The starting design is an 87-residue minibinder, modelled with its second and third helices lying against a YdhG-like domain-containing protein from a Saprospiraceae bacterium.

Target sequence: MNYELFLDGLHQNQQLLIEIINQQLLSFPEITRKMRYKIPFYDYKSWICYLNPVKPDKVEMCYFRGKQLSNVQGLLEDRGRKLVSGVMLEDPRNLPMEALLDIFAEAVILDEEVNKKKS

Starting binder: SRERAREAFELLRRIFLKRGELSPGSVIERLKKNYKRFERIIRRIEKSNLSPDEKEKLIENLAENHEKFVERLIRLLRRIRERRRRR

This is the structural model for those sequences.
Amino acid sequence: MNYELFLDGLHQNQQLLIEIINQQLLSFPEITRKMRYKIPFYDYKSWICYLNPVKPDKVEMCYFRGKQLSNVQGLLEDRGRKLVSGVMLEDPRNLPMEALLDIFAEAVILDEEVNKKKS
Amino acid sequence: SRERAREAFELLRRIFLKRGELSPGSVIERLKKNYKRFERIIRRIEKSNLSPDEKEKLIENLAENHEKFVERLIRLLRRIRERRRRR
Repeated sequence: MNYELFLDGLHQNQQLLIEIINQQLLSFPEITRKMRYKIPFYDYKSWICYLNPVKPDKVEMCYFRGKQLSNVQGLLEDRGRKLVSGVMLEDPRNLPMEALLDIFAEAVILDEEVNKKKS
Repeated sequence: SRERAREAFELLRRIFLKRGELSPGSVIERLKKNYKRFERIIRRIEKSNLSPDEKEKLIENLAENHEKFVERLIRLLRRIRERRRRR
């Protein structure tokens, strides 16, 4: 499923949330978006995060190494998951964008460090 | 506003060009695609069920976030570059 078809099936609020986050993340150099399991994933050297629609109109921004992130912003919730933590995105007018991008930047730096040791 | 977002975008372009780290197929192309994505988001906002005042405020917020985003992107690139050079 390509990204455009994925968006077309969503609530307008979810479309706005995803497009806004997508635009911000794809402006980072060396970040790529790939559709996996019918949702958008964002990769650096390995998987960083994905955007999971949560019915009826929300989106969770989920991080694969979420438990290893500092969570100094207090936004990440594991919701009973061992490795993943996410931020529930509800209103495109009230996104804590600076905090969201701080979390993403931390995750990219962590991914760089983890993959540097493997090289 | 959109004017601030454009200024932050130009600052990022100058920094990458000055440092000689830009790839024509990477950062410049990502910045061009970013403008296209921003225009698409504006069209989605206009077609949404938000009130006119809510639409205008959302567009203004997105434009303001660009300035902060550009500064953050530059810092991230510097951190990644420094870590790679230390290996």

Binder R40 and R44 form salt bridges with target E19, while binder I41 rests against target E19, I20 and Q23. Binder L50, E54 and L58 gather around target R93. All structures and binding effects here come from computation, and none was measured in a laboratory. Each candidate makes one or two swaps in the parent sequence, the best binder so far, and is compared with it.

## Candidate 1: L50Y

Problem: What happens when L50Y puts tyrosine in a binder loop?

Solution: The modelled interaction gets stronger, and Y50 is kept. Leucine touches only target R93. Tyrosine retains that contact, leans on target L16 and hydrogen-bonds to target N13 as the pose shifts. A ring tipped with a hydroxyl seems to suit this partly polar patch.

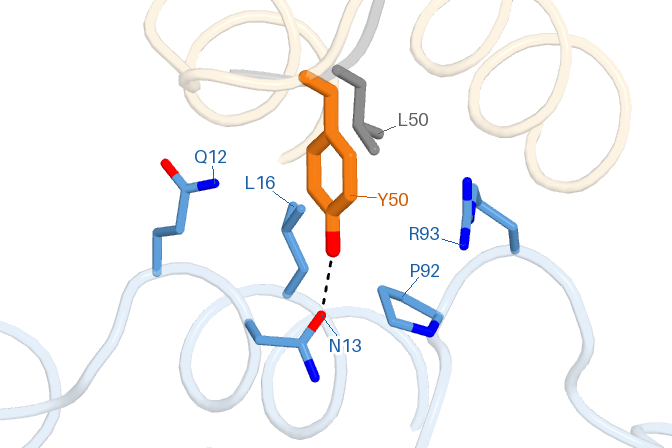
L50Y near target N13, L16 and R93, with the old side chain gray, the new one orange and target residues blue. Throughout, dashed lines are the polar contacts of just the one model drawn; the text goes by what most predictions agree on, which may be fewer bonds.

## Candidate 2: I41V

Problem: How does I41V, a smaller side chain in helix 2, fare?

Solution: It underperforms in silico and is dropped. Isoleucine spans target E19, I20 and Q23, whereas valine reaches only E19. It is probably too short to cover this surface.

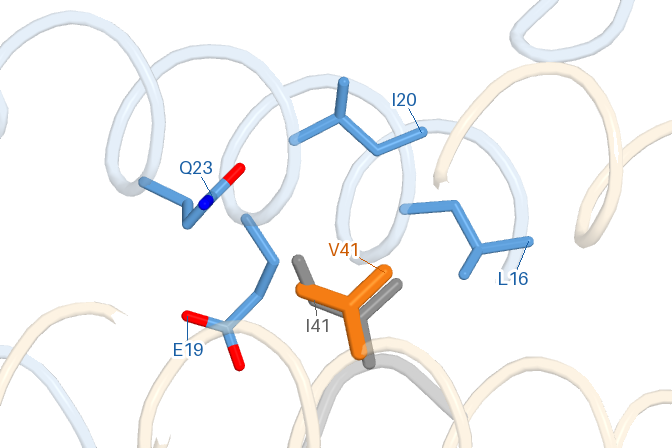
I41V beside target E19, I20 and Q23.

## Candidate 3: R40V

Problem: What follows when R40V removes a charge from helix 2?

Solution: The swap is expected to hurt, so R40 stays. Arginine forms salt bridges with target E4 and E19, while valine merely grazes E19. Lost charge pairing is the likely cost.

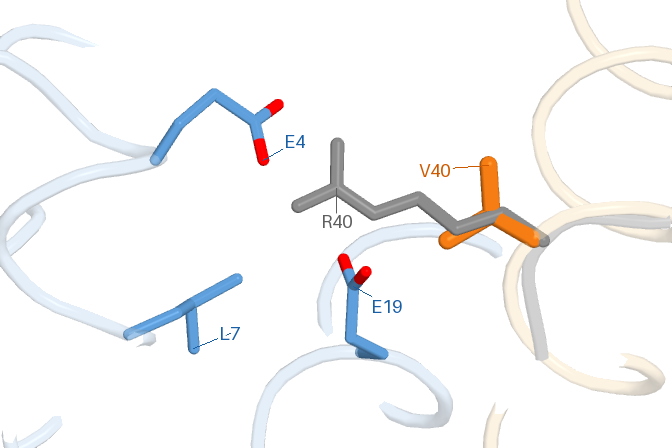
R40V with target E4, L7 and E19.

## Candidate 4: R19H

Problem: What does R19H do in helix 1?

Solution: The prediction hardly moves, and the parent sequence stands. Arginine pairs with target E30 but sits near the positive target K45. Histidine only brushes target E30 and Y44, so an attraction and a repulsion may disappear together.

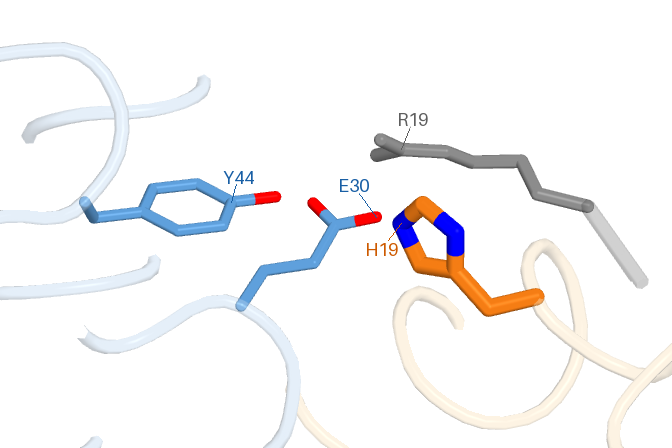
R19H near target E30 and Y44.

## Candidate 5: F16W and I41F

Problem: How do two bulkier residues, F16W in helix 1 and I41F in helix 2, perform together?

Solution: They underperform severely in silico, and neither is kept. In the parent sequence, F16 lies against target P29, E30 and Y44, and I41 against target E19, I20 and Q23. The candidate cannot be placed reliably, so its contacts are unknown. Crowding is plausible, but neither swap can be blamed alone.

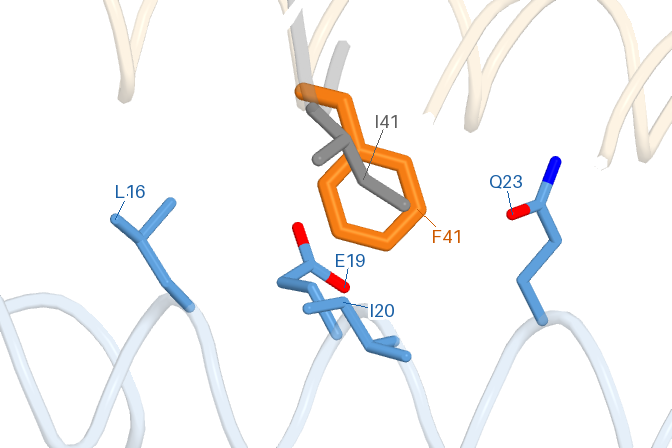
I41F with target L16, E19, I20 and Q23.

## Candidate 6: F38M and F69L

Problem: What comes of replacing two rings, through F38M in helix 2 and F69L in helix 3?

Solution: The pair is expected to help, and both swaps carry forward. Binder position 38 still skims target Q23, and position 69 still meets target S27, so local contacts explain little. A new salt bridge between binder K68 and target E98 may contribute, though the swaps' effects cannot be separated.

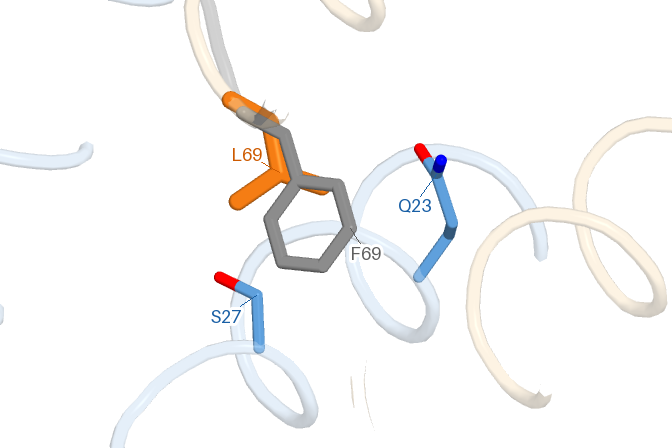
F69L beside target Q23 and S27.

## Candidate 7: F16L

Problem: How does the binder respond to F16L in helix 1?

Solution: Predicted binding is about the same, and F16 stays. Phenylalanine touches target P29 and E30, while leucine finds no lasting partner. This suggests that the ring's contacts add little.

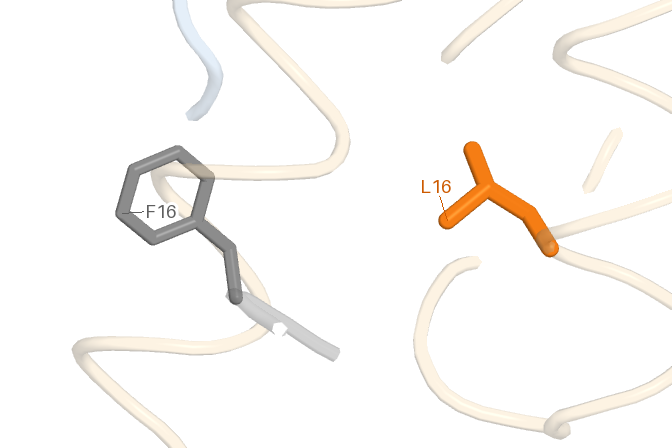
F16L, with the old binder overlaid on the new pose and no target residue near enough to draw.

## Candidate 8: R44W

Problem: What is the effect of R44W in helix 2?

Solution: The modelled interaction gets much weaker, so R44 remains. Arginine hydrogen-bonds to target Q15 and forms a salt bridge with target E19. Tryptophan lies against both, plus target L7, but makes neither bond. Bulk appears to be a poor substitute for that polar pairing.

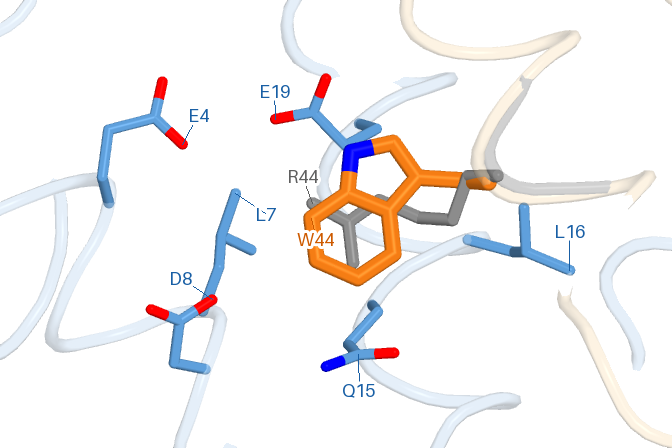
R44W among target L7, Q15 and E19.

## Candidate 9: A8G

Problem: What changes when A8G removes a methyl group from helix 1?

Solution: Little changes in silico, and the parent sequence is retained. Alanine only skirts target D102 and A105, and glycine just brushes A105, so there is probably little contact to lose.

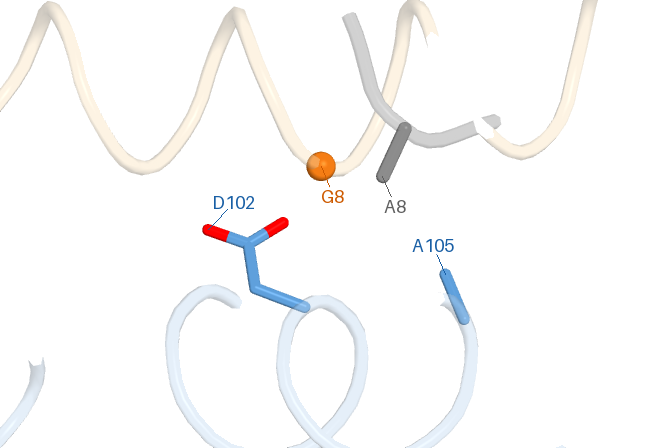
A8G near target D102 and A105.

## Candidate 10: H66N

Problem: How does H66N in helix 3 compare?

Solution: It outperforms the parent sequence in silico and is adopted. Binder H66 hydrogen-bonds to target Q23 in the starting design, but by now scarcely reaches it. Asparagine restores the bond, perhaps because its amide meets the glutamine at a better angle.

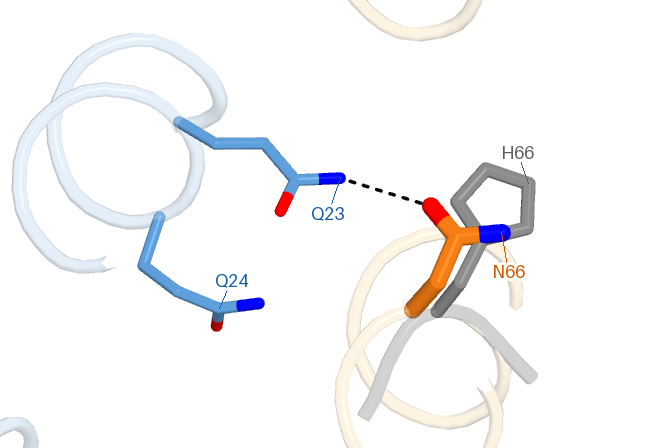
H66N beside target Q23 and Q24.

## Candidate 11: I41M and L62A

Problem: What results from combining I41M in helix 2 with L62A in helix 3?

Solution: Together they are expected to hurt, and both are discarded. Methionine meets target E19, I20 and Q23 just as isoleucine does, while alanine loses leucine's faint contact with target Q23. These contacts neither explain the decline clearly nor single out a swap.

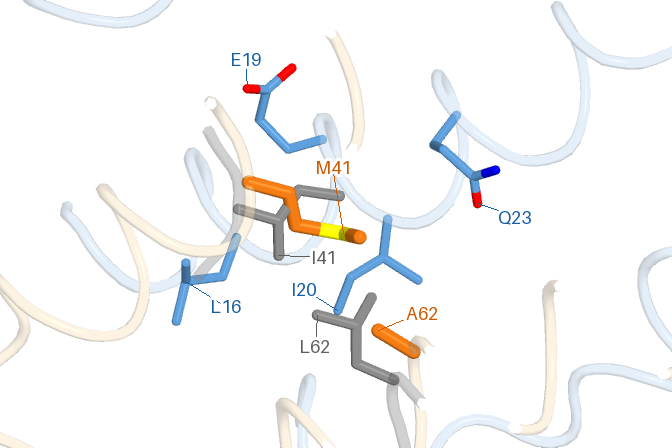
I41M and L62A with target E19, I20 and Q23.

## Candidate 12: R30Y

Problem: Where does R30Y in helix 2 leave the design?

Solution: Modelled binding stays roughly level, and R30 is retained. Arginine hydrogen-bonds to the target backbone at L26 and F28. In a shifted pose, tyrosine bonds to the backbone of target S27 and still touches target P29. One arrangement may compensate for the other.

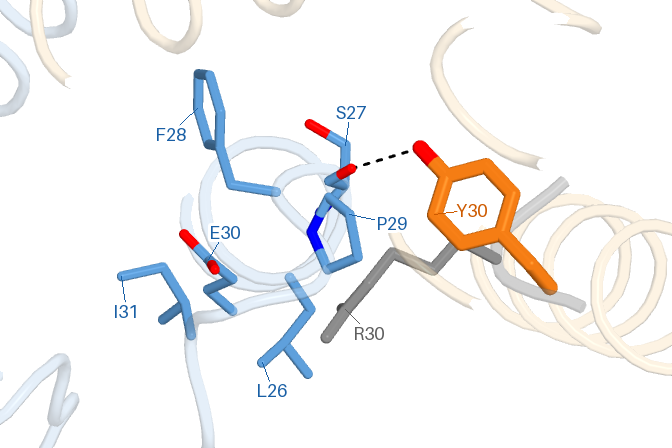
R30Y near target L26, S27, F28 and P29.

## Candidate 13: L58W

Problem: What happens when L58W enlarges a side chain in helix 3?

Solution: The candidate underperforms in silico and is set aside. Tryptophan keeps leucine's contacts with target P92 and R93, adds target L16 and I20, and hydrogen-bonds to the P92 backbone. However, the pose shifts, and binder F9, L12 and F16 each lose a contact. Candidate 12 tolerates the same losses, so the cause is uncertain.

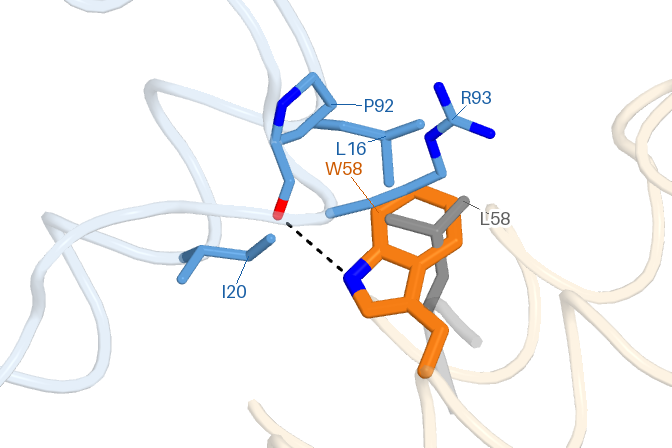
L58W among target L16, I20, P92 and R93.

## Candidate 14: Y50L

Problem: What does Y50L, returning the loop to leucine, do now?

Solution: The modelled interaction gets weaker, so Y50 stays. The pose shifts, and leucine only grazes target Q12 and L16. Tyrosine's hydrogen bond to target N13 and its packing against target L16 and R93 are gone, supporting the reading of candidate 1.

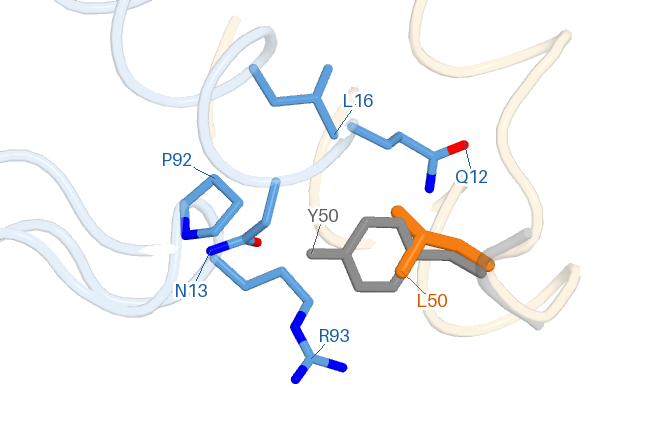
Y50L near target Q12, N13, L16 and R93.

## Candidate 15: L12D and L58Y

Problem: How do L12D in helix 1 and L58Y in helix 3 fare together?

Solution: They are predicted to make little difference and are not kept. Aspartate gives up leucine's contacts with target F28, A105, V108 and I109, but binder L11 takes over the first three, possibly cushioning the loss. Tyrosine keeps target P92 and R93 and adds L16. Opposing effects could be hidden in the pair.

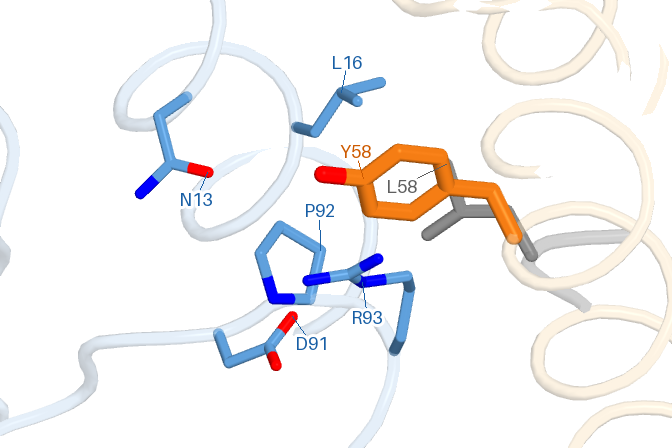
L58Y beside target L16, P92 and R93.

## Candidate 16: R72H

Problem: What follows from R72H in helix 3?

Solution: The computed result is a near tie, leaving R72 in place. Arginine hydrogen-bonds to target Q24 and S27. With the pose shifted, histidine instead touches target E98 and L101 and hydrogen-bonds to target D102, apparently an even trade.

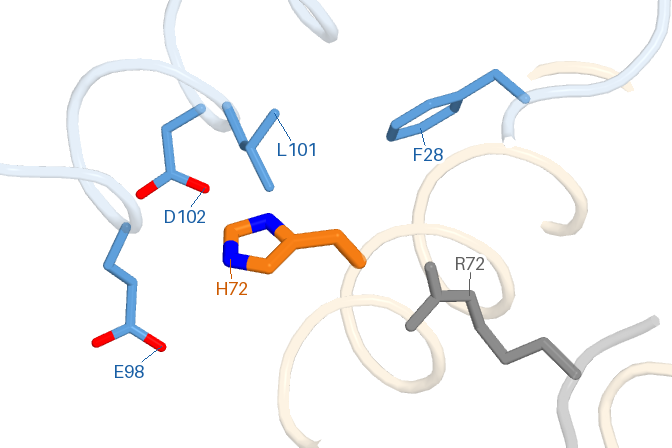
R72H near target E98, L101 and D102, with the old binder overlaid on the new pose.

## Candidate 17: E54R

Problem: What does reversing a charge in helix 3 with E54R do?

Solution: It is expected to hurt, and E54 remains. Glutamate forms a salt bridge with target R93. Arginine still touches that residue but brings two positive charges together, probably turning attraction into repulsion.

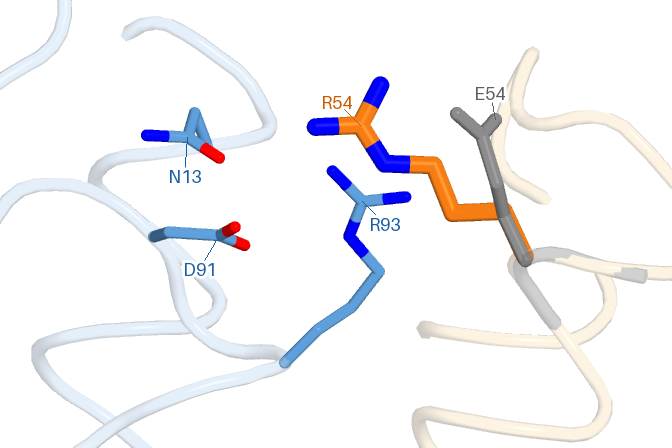
E54R with target N13, D91 and R93.

## What the predictions favor

The best design is candidate 10, carrying F38M, L50Y, H66N and F69L. It outperforms the starting design by a wide margin in silico, with a confidently predicted interface.

Final binder: SRERAREAFELLRRIFLKRGELSPGSVIERLKKNYKRMERIIRRIEKSNYSPDEKEKLIENLAENNEKLVERLIRLLRRIRERRRRR

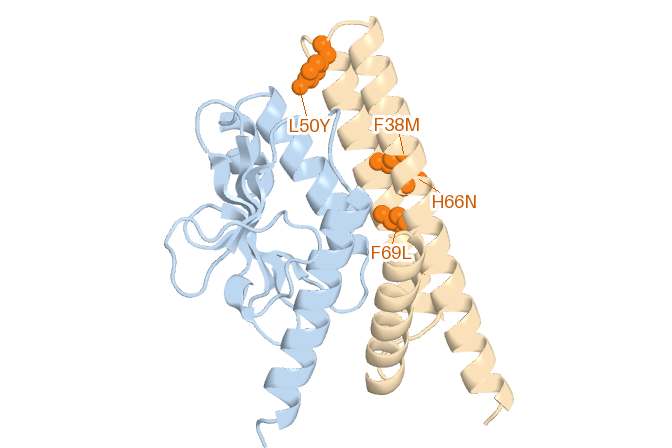
The whole final complex, with the target pale blue, the binder pale orange and side chains that differ from the start as orange spheres.

The predictions favor complementary charges: binder R40 and R44 facing target E19, and binder E54 facing target R93. Alongside these, they prefer isoleucine at binder position 41 to cover target E19, I20 and Q23, tyrosine at 50 to reach target N13 and L16, and asparagine at 66 to hydrogen-bond with target Q23. Binder M38 and L69 are supported only as a pair.

Binder positions 8, 16, 19, 30 and 72 tolerate the single swaps tried. The predictions disfavor removing or reversing the charges at binder positions 40, 44 and 54, shortening 41 to valine, returning 50 to leucine, and placing tryptophan at 44 or 58, even though it touches more target residues.